# Reading a minibinder interface, edit by edit

The surface covered by the binder is a patch of β-strands and a neighbouring loop on a DUF4288 domain-containing protein from Pseudomonadota. The starting design, a 64-residue minibinder, lays its third strand along a target strand, while its other strands, a helix and its loops meet the surroundings.

Target sequence: MTWFAAHIIIGMKPQNATGQPISVYENVILIEAPSSHEAHSAATKIGQAQAELDDNLTIDGIPAKRIFAGIRKIISISNPYPLNQDEDQPISGTEITYSEFEVENDQALYQLASGEEIYINYIE

Starting binder: MKKFTVEEAVELAEEMARARGIDLEKVTIKHFRAGGFIFAYVEPKDGSYDEDIDFIVMVYEAEQ

Predicted starting complex, target first:
């Protein structure tokens, strides 16, 4: 009955690289759920599924892996004007926007996903 | 049925933030459009996440 935006953190890491920056996508997913707790559970399943895609990902020709690092935040959505059944409806599970940036290493990736403050250079 | 321009959605988010007692000097409001909707994001300027401040307004977007 209630809508949420979930910020899912996915890292893109070459499988044999160490000490290299990690490309990060912060995907914002629209979720309908009865509570923020259930929205978090649903977002976790989506993030896990995204990381399990077997799509021959490479970075500069090196096999790479998607890493589901966590849910950075869950934000409640207010819609003060009721949804109109004669109009298009929002669809739970839809990605509504995303951000792309880099973090220094694995530790920074998980710190970001837990909501900890880190230094990031955002890519515009 | 009420549909919104971006400017109207941002103004609505500002109005709702004020009604919640949120100091508009301490938040930014950004927006994005997806699937016929406008999402107006109210978030702290310092980049923190605060359940009492962070919220999104979702409204139908007006046709051009």
């Amino acid at each position: 009955m209630t809508w949420f935006a979930a910020h899912i953190i996915i890292g893109m890491k070459p499988q044999n690289a160490t000490g290299q920056p990690i490309s990060v996508y912060e995907n914002v997913i629209l979720i309908e759920a009865p509570s923020s707790h259930e929205a978090h559970s649903a977002a976790t399943k989506i993030g896990q599924a995204q990381a399990e895609l077997d799509d021959n990902l490479t970075i500069d020709g090196i096999p790479a892996k998607r890493i589901f690092a966590g849910i950075r935040k869950i934000i409640s959505i207010s819609n003060p004007y009721p949804l109109n059944q004669d109009e298009d409806q929002p669809i739970s599970g839809t990605e509504i926007t995303y951000s792309e940036f880099e973090v220094e290493n694995d530790q920074a990736l998980y710190q970001l996903a837990s909501g900890e403050e880190i230094y990031i250079n955002y890519i515009e | 049925m009420k549909k919104f321009t971006v400017e109207e959605a941002v103004e609505l988010a500002e109005e709702m933030a004020r009604a919640r007692g949120i100091d508009l000097e301490k938040v930014t409001i950004k927006h994005f459009r997806a699937g016929g909707f406008i999402f107006a994001y109210v978030e702290p300027k310092d980049g923190s996440y605060d359940e009492d401040i962070d919220f999104i307004v979702m409204v139908y977007e007006a046709e051009q």

All structures and outcomes here come from computation, and none from experiment. Edits always refer to the binder. Each variant is built on and compared with the working design, the best one so far.

## 1. F4Y

What does one added hydroxyl do in the binder's N-terminal loop?

Prediction: F4Y is expected to be highly damaging. The binder's Phe4 rests against target Tyr81, but with tyrosine no reliable complex emerges. Perhaps the hydroxyl lands where it finds neither water nor a hydrogen-bond partner.

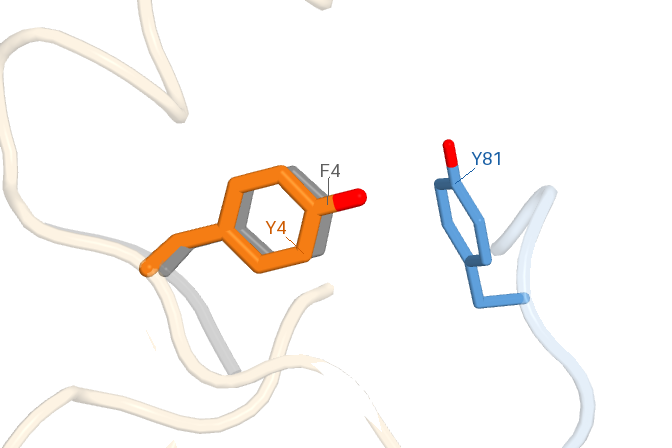
F4Y beside target Tyr81, with the old side chain gray, the new one orange and target residues blue, as in all close-ups. In every panel, a dashed line is a polar contact in that particular model; a bond that most other predictions lack is treated as absent in the text.

## 2. K2L and Y60I

What if branched hydrocarbon side chains go into the N-terminal loop and third strand?

Prediction: The pair is predicted to diminish binding. Leu2 touches target Tyr81 as lysine does. Ile60 keeps target Leu83 but gives up tyrosine's contact with Glu87 and its hydrogen bond to the Asp88 backbone. Binder Lys3 also loses its salt bridge to target Glu87, and binder Met58 leaves target Trp3. A looser hold on the loop may explain the decline.

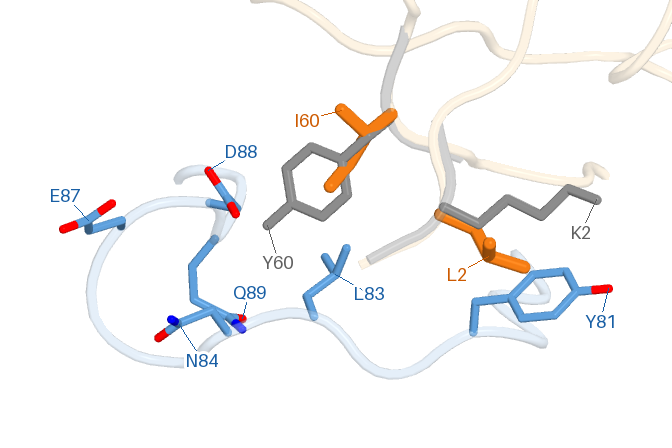
K2L and Y60I with target Tyr81, Leu83, Glu87 and Asp88.

## 3. F55A

Can a ring on the third strand shrink to a methyl group?

Prediction: This edit is predicted to be very harmful. Binder Phe55 only grazes target Ile75, Ser76 and Ser78, yet alanine leaves the binding arrangement uncertain. Such slight contacts do not explain the loss; the ring may support the binder's own fold.

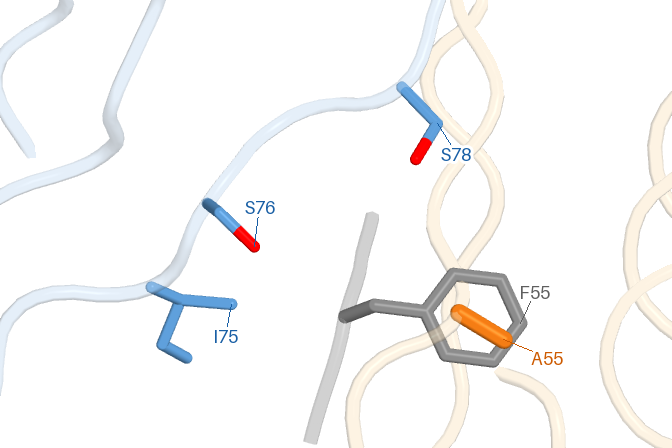
F55A near target Ile75, Ser76 and Ser78.

## 4. G35Q and D54E

How do longer polar side chains fare in two loops?

Prediction: Together they are predicted to boost binding. Binder Gly35 has no lasting contact, whereas glutamine hydrogen-bonds to target Thr94 and the Ile91 backbone. Glu54 retains aspartate's packing on target Ile75 and, one carbon longer, forms a salt bridge with Lys73. A few packing contacts shift or vanish elsewhere. Either new polar link could account for the gain, and both edits enter the working design.

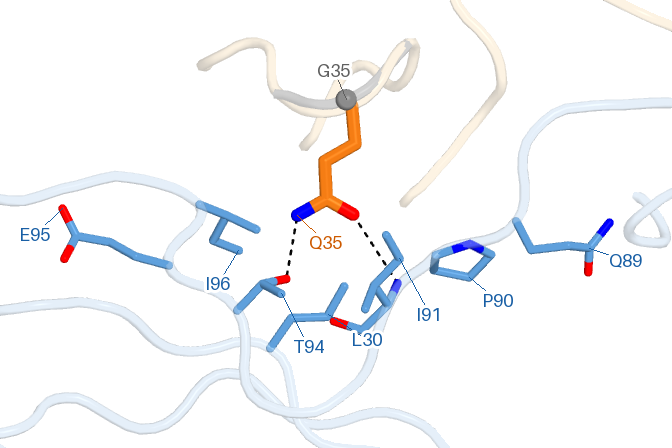
G35Q with target Ile91 and Thr94.

## 5. K3A, L12H and Y41R

What follows from changing the N-terminal loop, helix and second strand at once?

Prediction: A steep fall in binding is expected, and no dependable complex is modelled. In the working design, Lys3 pairs with target Glu87, Leu12 leans on target Tyr81, and Tyr41 hydrogen-bonds to target His7 and Lys73. Alanine cannot form a salt bridge, histidine is more polar, and arginine might repel Lys73. Their separate shares are unknown.

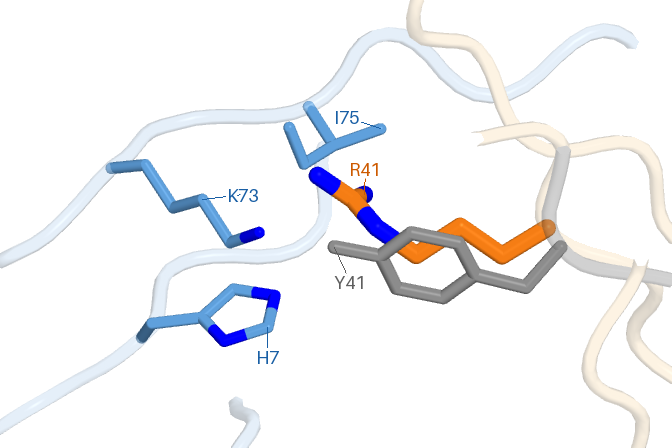
Y41R facing target His7, Lys73 and Ile75.

## 6. F4W, L12K and A34K

Is there a place for a larger ring and two lysines?

Prediction: The combination is predicted to be severely damaging. Binder Phe4 and Leu12 normally meet target Tyr81, and binder Ala34, on the first strand, meets target Ile96. The variant has no convincing placement, possibly because it brings bulk and charge into these nonpolar contacts.

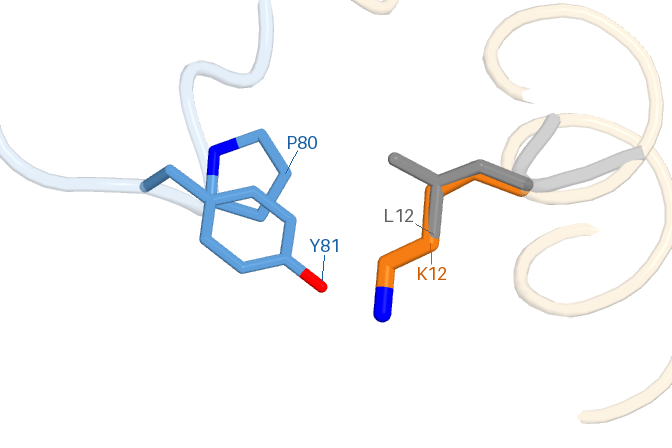
L12K beside target Pro80 and Tyr81.

## 7. L12F and I56N

What about an aromatic in the helix and an amide on the third strand?

Prediction: These edits are expected to diminish binding sharply, leaving the complex unresolved. Binder Ile56 covers target Ile75 and Ile77 while its backbone pairs with Ser76 and Ser78. Asparagine is a poorer strand former and a polar neighbour for isoleucines. Phe12 might also crowd the binder's contact with target Tyr81.

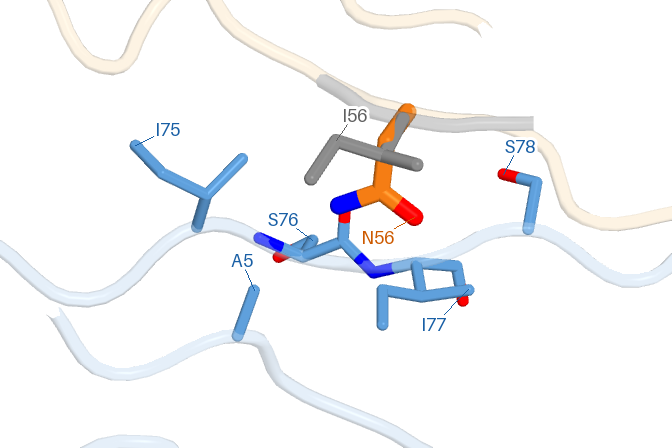
I56N against the target strand from Ile75 to Ser78.

## 8. R33F, E54W and M58Y

How does the binder respond to three new aromatics?

Prediction: The trio is predicted to be very harmful, and yields no trustworthy arrangement. Binder Arg33 only brushes target Ile96, but Glu54 supplies the salt bridge to target Lys73, which tryptophan cannot. Binder Met58 fits among target Trp3, Ile77, Asn79 and Pro90, where a rigid ring may be awkward.

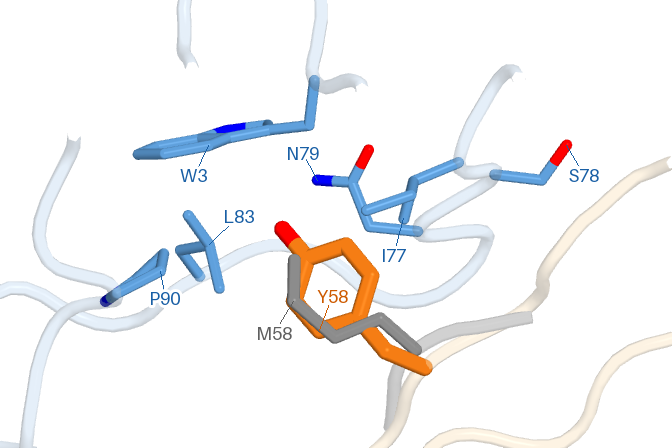
M58Y among target Trp3, Ile77, Asn79 and Pro90.

## 9. Q35K and F39W

What do a loop lysine and a second-strand tryptophan bring?

Prediction: They are predicted to be damaging. Binder Lys35 merely rests on target Thr94, without glutamine's two hydrogen bonds. Trp39 adds target Leu30 and Ile77 to phenylalanine's contact with Ile96, while binder Lys3 loses its salt bridge. The extra packing apparently fails to repay the lost polar links.

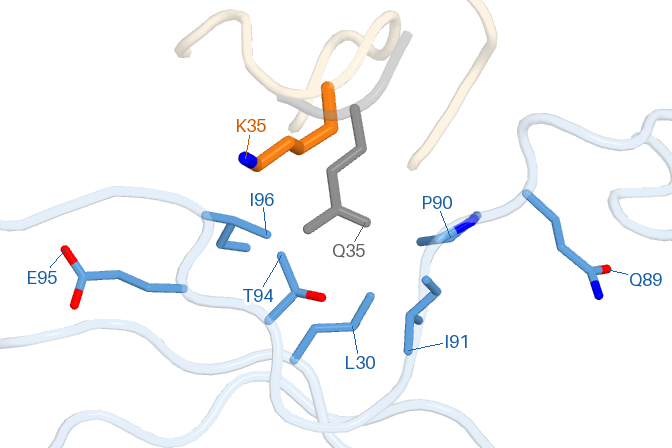
Q35K with target Ile91 and Thr94.

## 10. F37Q, F39Y and Y49E

Can the second strand and the following loop become more polar?

Prediction: Binding is expected to diminish greatly, with no credible complex. Binder Phe37 ordinarily covers target Leu83, Gln89 and Pro90, and Phe39 covers target Ile96. Binder Tyr49 lies on target Lys73 and Ile75 and hydrogen-bonds to the Ile74 backbone. Burying three more polar groups may be too costly.

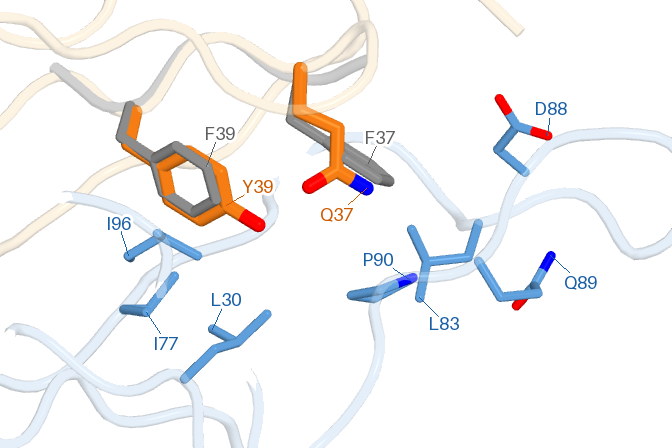
F37Q and F39Y with target Leu83, Gln89, Pro90 and Ile96.

## 11. K3Q and Y60R

What happens when a positive charge moves from one end of the binder to the other?

Prediction: The exchange is predicted to be tolerated, with little change either way. Binder Gln3 drops the salt bridge to target Glu87. Arg60 loses tyrosine's packing on target Leu83 and Glu87 but preserves the hydrogen bond to the Asp88 backbone. That bond may matter more than the ring. The working design stays as it is.

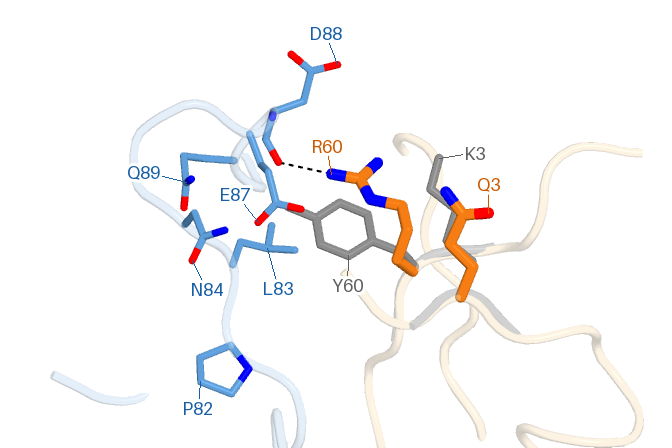
K3Q and Y60R near target Leu83, Glu87 and Asp88.

## 12. Y41W and M58E

How do tryptophan on the second strand and glutamate on the third fare?

Prediction: The pair is expected to be highly harmful, and the binder finds no reliable position. Trp41 lacks the hydroxyl available to tyrosine for bonding with target His7 and Lys73. Glu58 would put a charge where methionine meets target Trp3, Ile77 and Pro90. Either could be responsible.

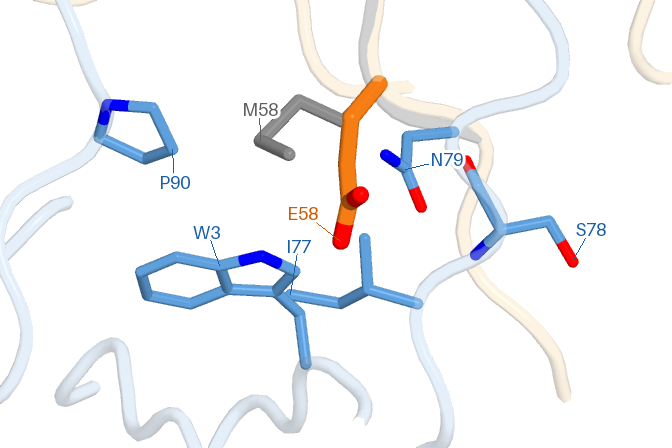
M58E among target Trp3, Ile77 and Pro90.

## 13. M1R and F37H

What comes of arginine at the N-terminus and histidine on the second strand?

Prediction: These edits are predicted to be harmless but bring no clear gain, so neither is kept. Binder Arg1 leaves methionine's partners, target Asn84 and Glu87, and skims Tyr81; the Lys3 salt bridge also disappears. His37 gives up target Leu83 and Gln89, retains Pro90 and hydrogen-bonds to the Asp88 backbone, which may compensate.

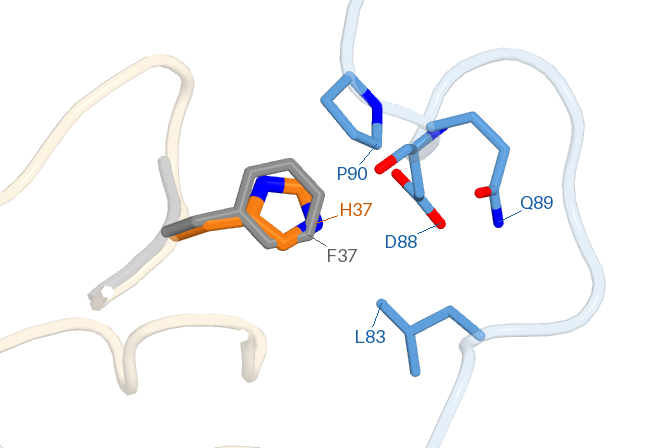
F37H with target Leu83, Asp88 and Pro90.

## 14. R33K and F39I

Do two conservative substitutions on the first two strands matter?

Prediction: They are predicted to diminish binding greatly. Binder Lys33 loses arginine's faint contact with target Ile96, while Ile39 keeps Ile96 and adds Leu30. Elsewhere, binder Phe32 leaves target Ile96 and Lys3 loses its salt bridge, though other contacts form. These mixed changes do not explain so large a drop.

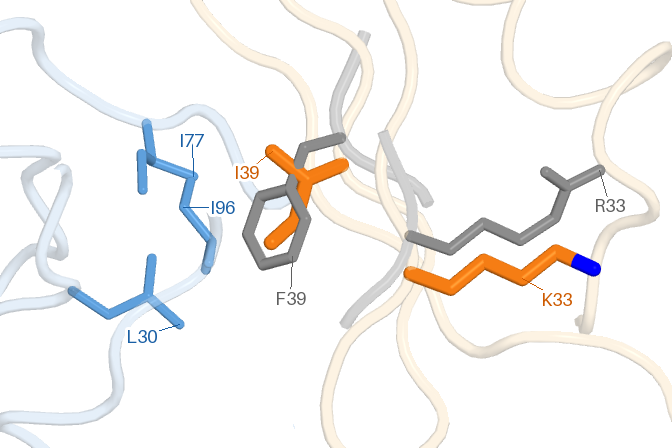
R33K and F39I near target Leu30, Ile77 and Ile96.

## 15. F4Y and F55Q

What if tyrosine at position 4 comes with glutamine on the third strand?

Prediction: This variant is predicted to be severely damaging. Binder Phe4 packs against target Tyr81 and Phe55 lightly touches target Ile75 and Ser76, but the edited complex cannot be placed with confidence. F4Y does this alone, so we learn little about glutamine.

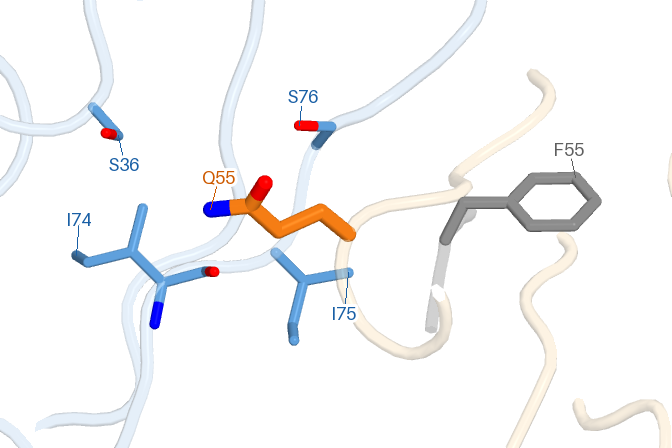
F55Q near target Ile75 and Ser76.

## 16. F37D

Does a short acidic side chain suit the second strand?

Prediction: Aspartate is expected to be very harmful, leaving no well-defined complex. It replaces the binder ring that covers target Leu83, Gln89 and Pro90. A carboxylate probably packs poorly there and may be repelled by target Glu87 and Asp88, a problem that neutral histidine would avoid.

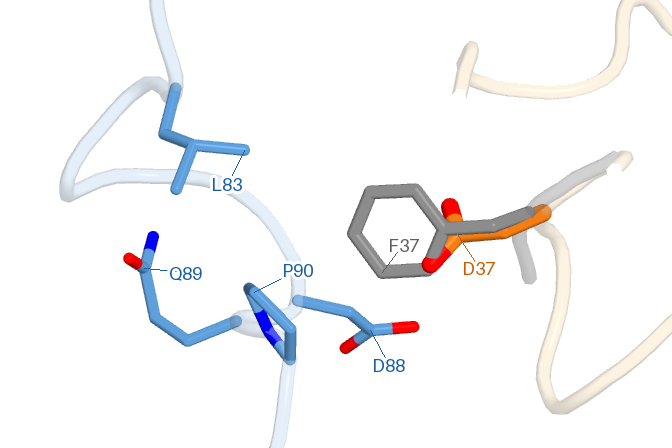
F37D with target Leu83, Asp88, Gln89 and Pro90.

## 17. E43L

What happens when a second-strand glutamate becomes leucine?

Prediction: E43L is predicted to be advantageous. Binder Glu43, initially salt-bridged to target Lys73, scarcely touches it now that Glu54 fills that role. Leucine makes no lasting target contact, while binder Tyr41 trades its hydrogen bond to target His7 for packing on Ile75. The benefit seems indirect, perhaps from removing a redundant charge or steadying the strand. Leu43 joins the working design.

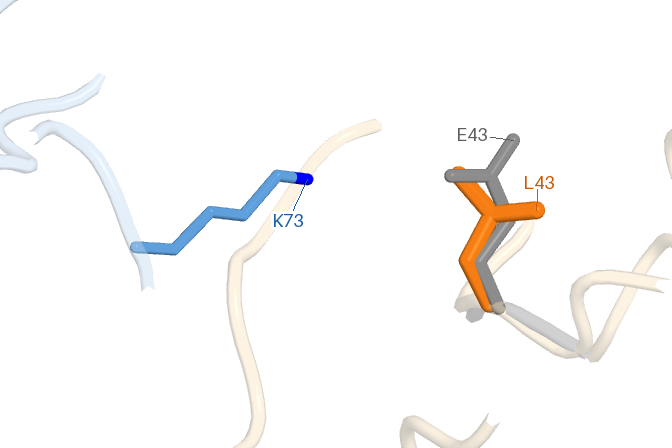
E43L beside target Lys73.

## 18. K2M, F37L and Y49I

How do aliphatic side chains fare at two loop positions and one on the second strand?

Prediction: The set is predicted to be helpful. Binder Met2 keeps the contact with target Tyr81, and Leu37 retains only Pro90 of phenylalanine's partners. Ile49 gives up target Ile75 and the hydrogen bond to the Ile74 backbone, packing instead on Arg72, Lys73 and Gly115. Binder Phe39 regains target Leu30. A closer nonpolar fit is plausible, though no single edit can be credited. All three are carried forward.

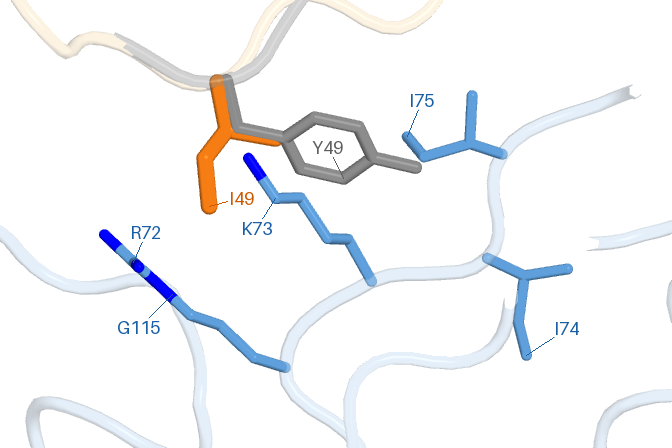
Y49I with target Arg72, Lys73 and Gly115.

## 19. I56D and Y60K

Can the third strand carry two new, opposite charges?

Prediction: A large loss of binding is expected, with no dependable complex. Binder Asp56 would bring a charge against target Ile75 and Ile77 and might disturb the strand pairing. Lys60 replaces the tyrosine that meets target Leu83, Glu87 and Asp88. Since arginine is tolerated at 60 in another variant, Asp56 is the likelier cause.

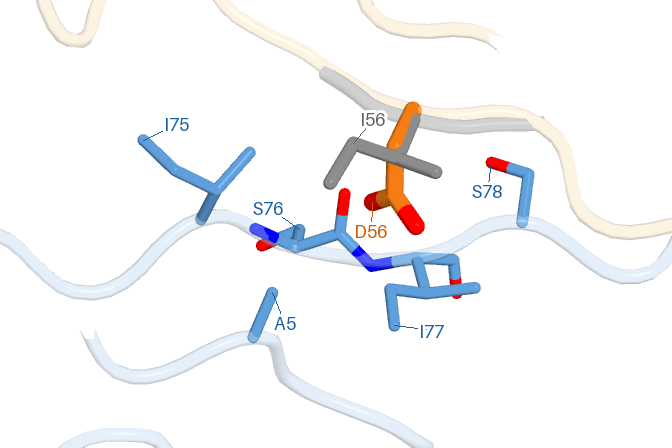
I56D against the target strand from Ile75 to Ser78.

## What this target wants

The best design carries K2M, G35Q, F37L, E43L, Y49I and D54E. It has a confidently modelled interface and is predicted to bind far better than the starting design.

Final binder: MMKFTVEEAVELAEEMARARGIDLEKVTIKHFRAQGLIFAYVLPKDGSIDEDIEFIVMVYEAEQ

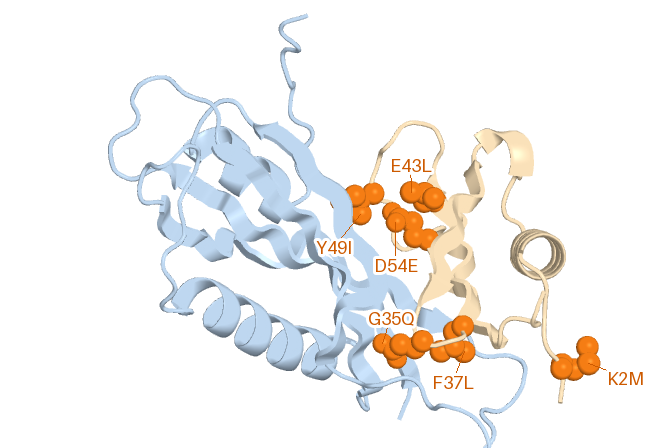
The final complex, with the target pale blue, the binder pale orange and side chains that differ from the start as orange spheres.

The predictions favor a nonpolar centre built on strand pairing: binder Ile56 and Met58 bond through their backbones to target Ser76 and Ser78, and their side chains cover Ile75, Ile77, Trp3 and Pro90. Beside them, the binder does best with phenylalanine at 39 against target Leu30 and Ile96, an uncharged residue such as leucine at 37 against Pro90, and isoleucine at 49 against Arg72 and Lys73.

Around this centre, the predictions favor polar groups that reach a partner: binder Gln35 to target Ile91 and Thr94, Glu54 and Tyr41 to target Lys73, and a hydrogen-bond donor at 60 to the target's Asp88 backbone. Binder position 43, with little target contact, prefers leucine to glutamate. Many of these preferences come from grouped edits and remain tentative.

The clearest things to avoid, each tested alone, are tyrosine for binder Phe4, alanine for Phe55 and aspartate at 37. Grouped edits also caution against replacing binder Leu12, putting polar residues at 56, or putting a charge or ring at 58.